# Substitutions in a minibinder against an OsmC/Ohr family protein

The target was an OsmC/Ohr family protein from Bacteria candidate phyla.

Target sequence: MTKKVEVEWKEDLRFFSKKGEYEIVMNSSKDEEVMKNNFSPMELLLVSLAGCTGMDVISILKKMRQDVKNFKVTVTGERADEHPKIYTRINIHYHFEGSGIEKDKVERAIELSYNKYCSVSAMLKKSSDMSYTYEIKSI

Starting binder: GYPEVRRVFRLAANAGSDKEYDRLDMRLIDLLDEADFSKEAMLQVLDEVDRIYEARKAVREANQ

Predicted starting complex, target first:
């Protein structure tokens, strides 16, 4: 079935999309102070990637009996110098905190997401040099 | 279908130690990946084998 989202203009370059009681706001401005508190459309691609692979990895690790107490995904991207300034390099960094978290299980969960399950990764790999890293902190 | 998946599932469910279970669980994941299971199907299989293993482990420990 086709998925539909609507993004509505509010003012200047401020746009929003609503779903239920939530909304996503995006903006674009040369004013650095404005962009401190706003996602750009290109940054939302990175948020989407982090969320998609994060959901894969945490759900798989839970079934691998890994007791993850805290989990964060940081995505960084470098853009081309020339228009349309697509992402050319993207790194996905996974941060795990917990007790007894096993490196080989983390690596396997990430591989399953990166190579098979994460649709956003699959899409972005077509136009970007993608990589991943991770760190595990014992607590 | 999936005779090797079923075989390894049974071995993991009947594992005698956490170490043996962990090895078989990872083998099961590899087999499910090779068989092109969806994420949802893989997670369901892994959840089921974990429940069975933990239940049998609890019985073994109660009988010591």
């Amino acid at each position: 079935m086709t998925k539909k989202v609507e993004v509505e203009w509010k003012e200047d370059l401020r746009f929003f999309s609503k779903k239920g009681e939530y909304e996503i706001v995006m903006n674009s401005s040369k004013d650095e102070e404005v962009m401190k508190n706003n996602f750009s459309p290109m940054e939302l691609l990175l948020v989407s990637l982090a969320g998609c692979t994060g959901m894969d990895v945490i759900s798989i690790l839970k079934k691998m009996r890994q007791d993850v107490k805290n989990f964060k995904v940081t995505v960084t991207g470098e853009r081309a110098d020339e228009h349309p300034k697509i992402y050319t390099r993207i790194n996905i960094h996974y941060h795990f905190e917990g007790s007894g978290i096993e490196k080989d299980k983390v690596e396997r969960a990430i591989e399953l997401s990166y190579n098979k399950y994460c649709s956003v990764s699959a899409m972005l790999k077509k136009s970007s040099d993608m990589s991943y890293t991770y760190e595990i902190k014992s607590i | 279908g999936y005779p090797e998946v079923r075989r390894v599932f049974r071995l993991a469910a009947n594992a005698g130690s956490d170490k043996e279970y962990d090895r078989l669980d990872m083998r099961l994941i590899d087999l499910l990946d090779e068989a092109d299971f969806s994420k949802e199907a893989m997670l369901q299989v892994l959840d089921e084998v974990d429940r069975i293993y933990e239940a049998r482990k609890a019985v073994r420990e109660a009988n010591q």

Every structure and outcome described here was predicted by computation, and none was measured.

## Helix 3 and the target surface around Y117

In the first trial, the K39Q+M42Y variant was predicted to be a far weaker binder than the starting design. In binder helix 3, K39 had formed a salt bridge with target D56 and lain against Y117, while M42 had touched target L112 and Y117. The variant could not be placed reliably, so its contacts offered no explanation.

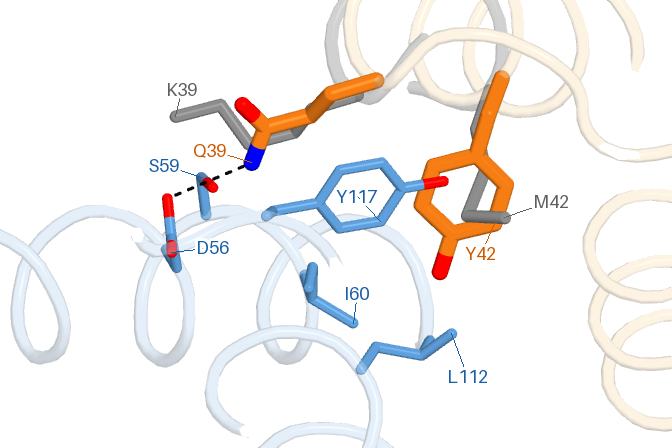
K39Q+M42Y near target D56, I60, L112 and Y117, with old side chains gray, new ones orange and target residues blue. In every panel, a dashed line is a polar contact in that particular model; the description keeps to bonds found in a majority of the models.

Swapped into the starting design, D47V impaired predicted binding. Valine still rested against target K63 from helix 3 but could not replace the aspartate's salt bridge, which suggested that the charge mattered.

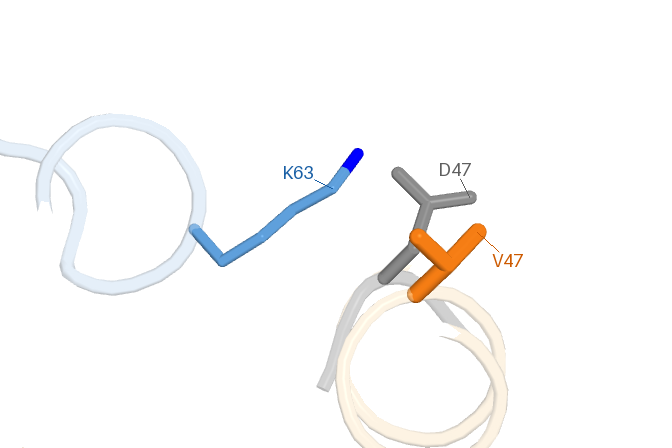
D47V beside target K63.

Predicted binding after K39F+M42F was better than that of the starting design, and this variant became the current lead. F39 gave up the salt bridge but stayed against target D56 and Y117 and also reached I60. F42 kept target Y117 while losing L112. Covering this largely hydrophobic patch with aromatic rings probably outweighed the lost ion pair, although neither substitution could be credited alone.

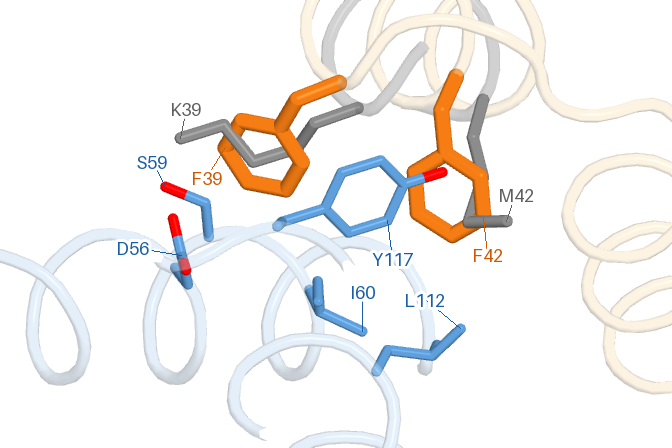
K39F+M42F with target D56, I60, L112 and Y117.

## The end of helix 2 and the adjoining loop

With D33N in place, predicted binding was far weaker than for the current lead. D33, in binder helix 2, had paired with both R108 and K116 of the target. Asparagine retained the contact with target L112 and a backbone hydrogen bond to K116, but neither salt bridge. Since the two side chains are nearly the same size, the missing charge was the likely cause.

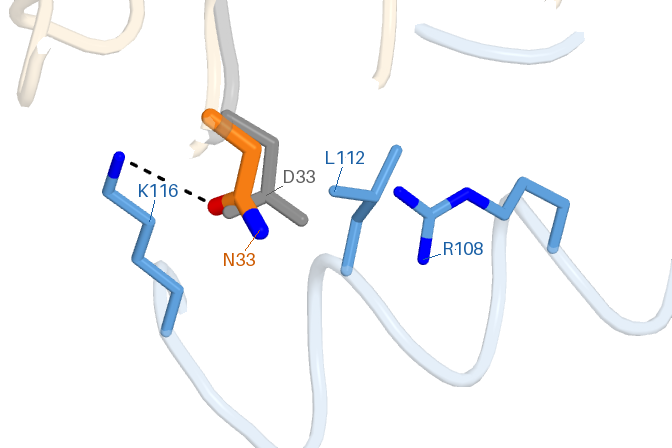
D33N among target R108, L112 and K116.

Introduced into the current lead, F37R produced a large loss in predicted binding, with no dependable pose. This loop residue had engaged target Y117 through a backbone hydrogen bond, which did not explain a need for phenylalanine. Perhaps the ring supported the binder's own fold.

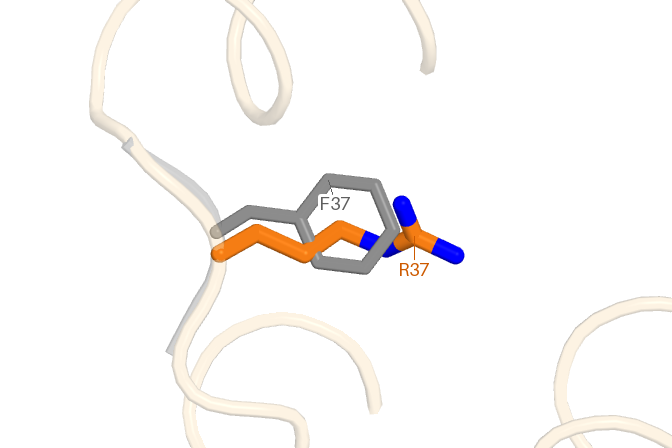
F37R, with no target residue close enough to be drawn.

## Both helices and the target's basic residues

The M26Y+D47E variant's modelled grip on the target was looser than the current lead's. On helix 2, tyrosine kept the methionine's contacts with target M64 and R108 but lost K105. On helix 3, glutamate touched target K63 without forming the salt bridge, hinting that side-chain length mattered at position 47 as well as charge. Either loss could have been responsible.

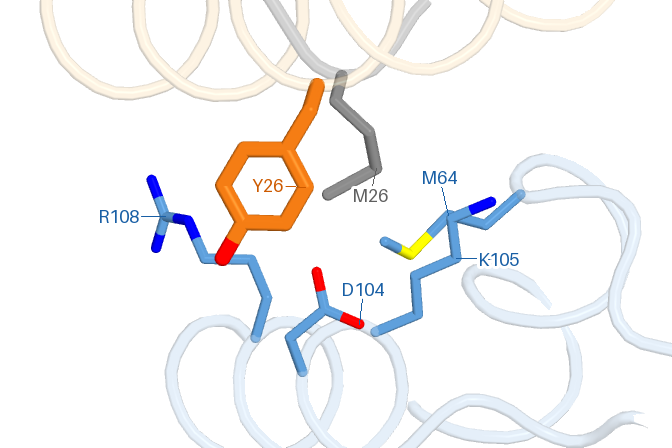
M26Y near target M64, K105 and R108.

The F39S+D50L variant, set against the current lead, was a far weaker binder by prediction. Serine removed the ring that had covered target D56, I60 and Y117, and leucine removed a helix 3 charge that had paired with target R65. No convincing complex emerged, and the two effects could not be separated.

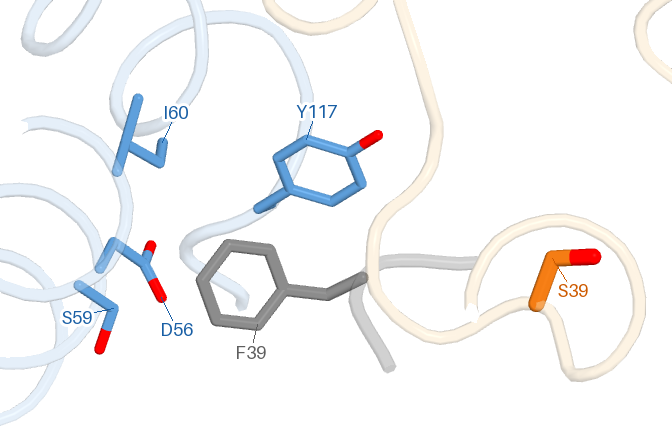
F39S laid onto the earlier design's pose, near target D56, I60 and Y117.

Made in the current lead, M26I+D36N reduced computed binding. The branched isoleucine reached only target K105, losing M64 and R108, while in the loop the salt bridge to target K116 became a hydrogen bond. Binder D33 also lost part of its hold on K116, and binder F42 left target Y117, so the disturbance seemed to spread.

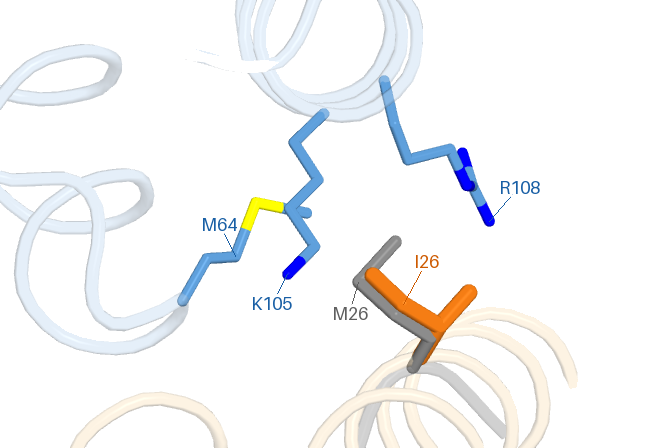
M26I near target M64, K105 and R108.

Binding after D36Y+L46W was predicted to be far worse than that of the current lead, and the pose was uncertain. Tyrosine removed the loop's charge partner for target K116. Tryptophan may also have been too bulky where L46 of helix 3 had lain against target K63.

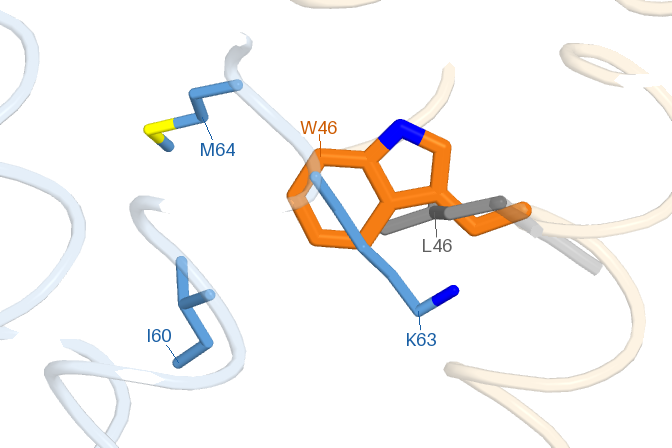
L46W near target I60, K63 and M64.

With M26D+F42V in place, expected binding was far weaker than for the current lead, again without a trustworthy pose. Aspartate put a short, charged group where methionine had lain along target M64, K105 and R108, and valine replaced the ring against target Y117. Both plausibly cost nonpolar contact.

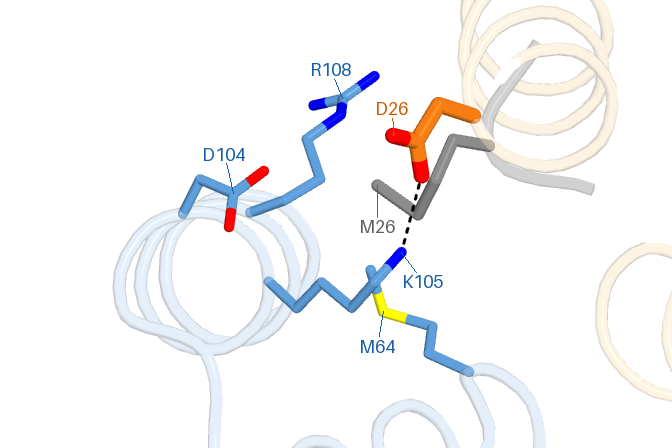
M26D near target M64, D104, K105 and R108.

## The turn into helix 3

Introduced into the current lead, S38L+F42V produced a large predicted loss in binding. Loop position 38 only grazed target Y117 with either side chain, whereas position 42 went from resting on that ring to scarcely reaching it. Valine was probably too short, and contacts gained elsewhere did not compensate, though a cost from leucine could not be excluded.

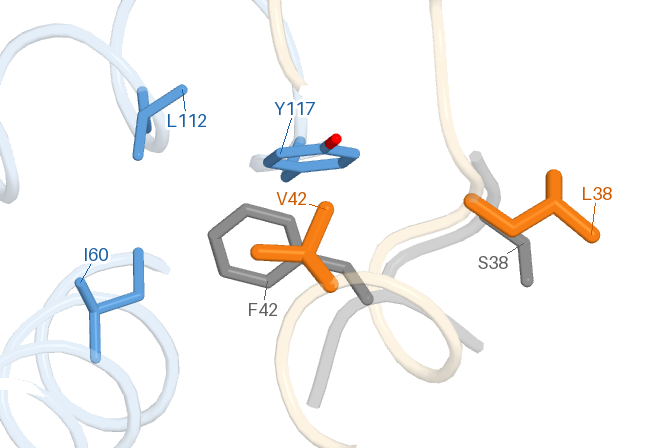
S38L+F42V with target I60, L112 and Y117.

The S38A variant's predicted grip was essentially no tighter or looser than before, and the substitution was not kept. Alanine, like serine, only brushed target Y117, so the hydroxyl appeared dispensable.

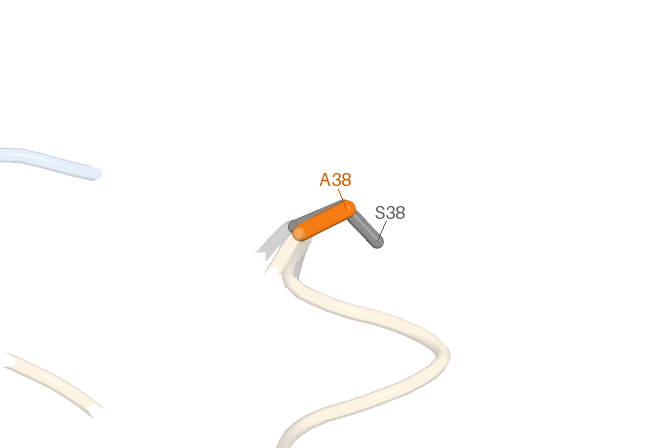
S38A, with no target residue near enough to appear.

The S38P+F39H variant was computed to be a weaker binder than the current lead. Proline remained at the fringe of target Y117, while histidine kept target D56 and Y117 but missed I60. The smaller, more polar ring may have suited this patch less well, or proline may have strained the turn.

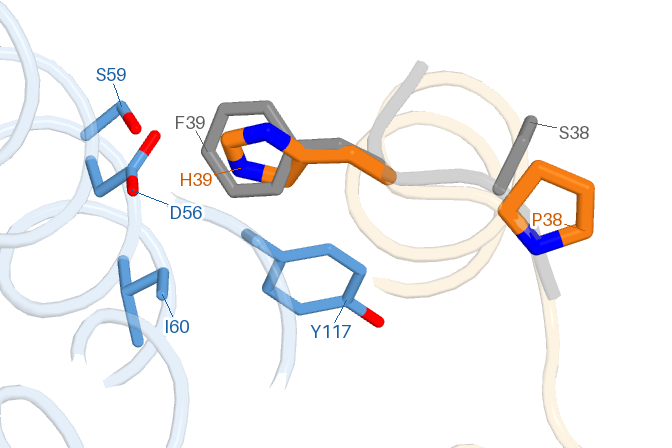
S38P+F39H with target D56, I60 and Y117.

## Around target K63, R65 and R108

Swapped into the current lead, D22P+E54R severely impaired predicted binding. Proline lost the salt bridge to target K105 and, lacking a backbone NH, may have distorted helix 2. In helix 3, arginine replaced a salt bridge to target R65 with a confrontation between positive charges. Binder Y21 and M26 also lost their packing against target R65 and M64, respectively.

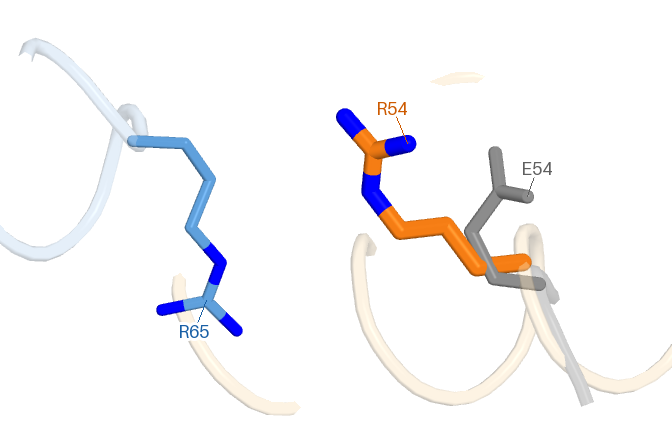
E54R beside target R65, with the old binder laid onto the new pose.

Modelled binding after D25Q+D50L was better than that of the current lead, and both substitutions were carried forward. On helix 2, D25 had hardly reached the target, whereas glutamine hydrogen-bonded to the backbone of target K63. L50 traded the salt bridge with target R65 for packing against K63 and R65, whose long aliphatic stems can accommodate a leucine. Either substitution might have supplied the gain. The tolerance of leucine here also pointed to serine as the likelier problem in F39S+D50L.

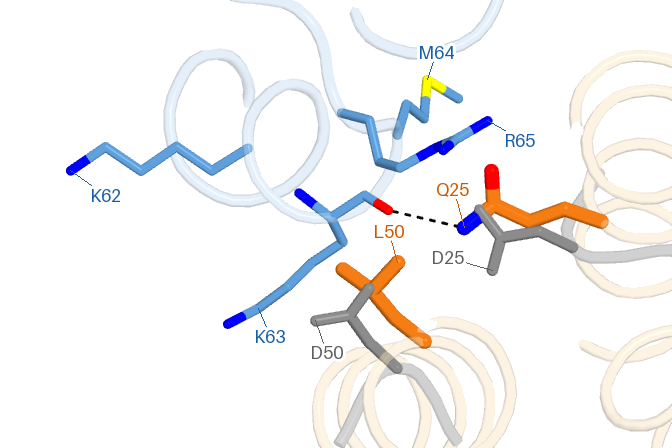
D25Q+D50L with target K62, K63, M64 and R65.

With F39K+L50Q in place, predicted binding was weaker than for the current lead. Lysine recovered the salt bridge to target D56 but lost I60, and glutamine kept target R65 but lost K63. This was consistent with nonpolar packing being worth more than the restored ion pair, without showing which position mattered more.

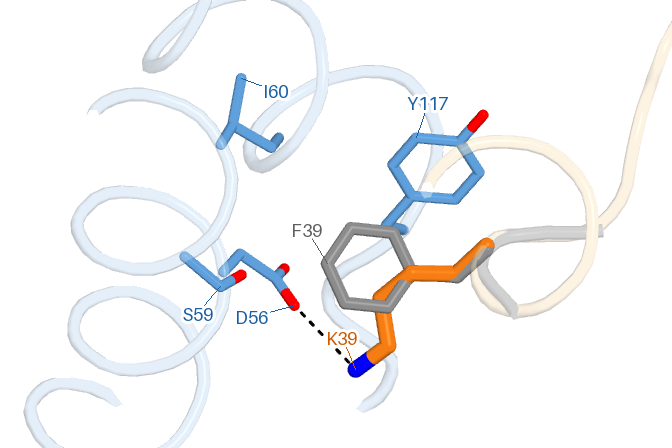
F39K near target D56, I60 and Y117.

Introduced on its own, Y21F produced a gain in predicted binding and became part of the current lead. The helix 2 tyrosine had by then been only skimming target R65, whereas phenylalanine settled against it. Removing the hydroxyl presumably let the ring fit the arginine more closely.

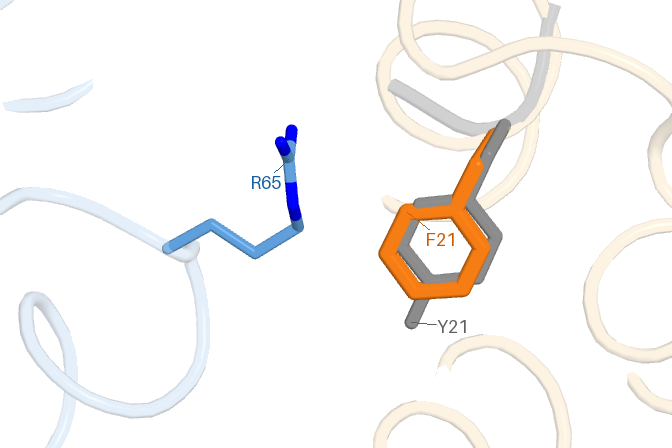
Y21F beside target R65.

The D30N+R51T variant's computed grip was about as tight as before, and neither substitution was kept. On helix 2, asparagine replaced the salt bridge to target R108 with a hydrogen bond, while position 51 in helix 3 made no lasting target contact either way. Charge thus seemed less important at binder position 30 than at 33.

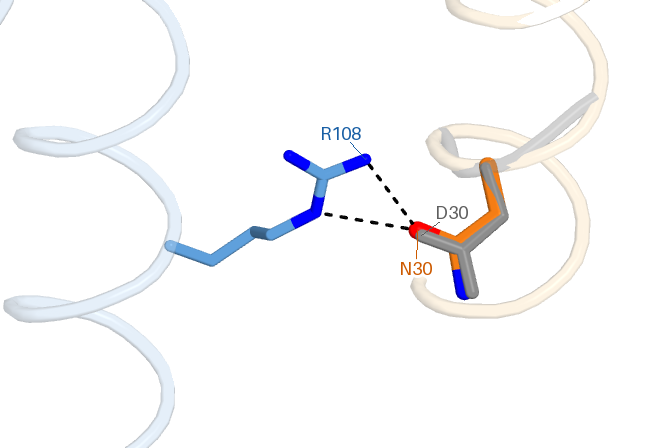
D30N beside target R108.

## The whole interface

The best design carried Y21F+D25Q+K39F+M42F+D50L. It was predicted to bind far better than the starting design, with a confidently modelled interface.

Final binder: GYPEVRRVFRLAANAGSDKEFDRLQMRLIDLLDEADFSFEAFLQVLDEVLRIYEARKAVREANQ

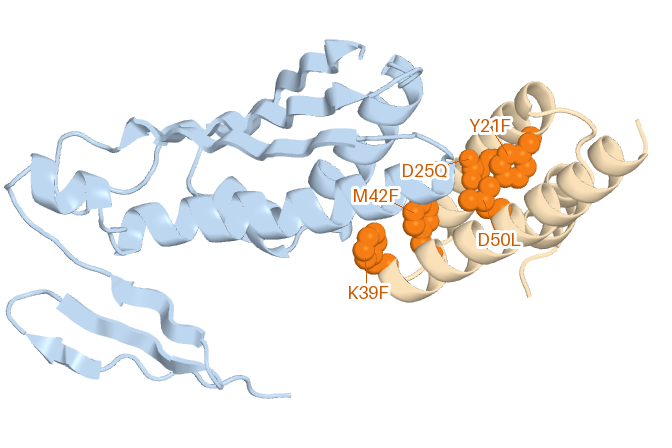
The final complex, with the target pale blue, the binder pale orange and side chains that differ from the start as orange spheres.

The predictions favored a binder that covered the target's hydrophobic patch and met the surrounding basic residues with well-placed acids. Phenylalanines at binder positions 39 and 42 together covered target I60, L112 and Y117, with binder M26, I29, L43 and L46 extending the nonpolar surface. Among the acids, the clearest cases were binder D33, between target R108 and K116, and D47, opposite target K63. Support for binder D22, D36 and E54 came only from paired substitutions.

Around target K63 and R65, the predictions favored phenylalanine at binder position 21 and, as a pair, a hydrogen-bonding glutamine at 25 and leucine at 50. They disfavored neutralizing binder D33 or D47 and replacing the loop's F37 with arginine. With the caution due to paired substitutions, they also argued against small or polar residues at 39, valine at 42, replacing M26, proline within helix 2, and another positive charge facing target R65.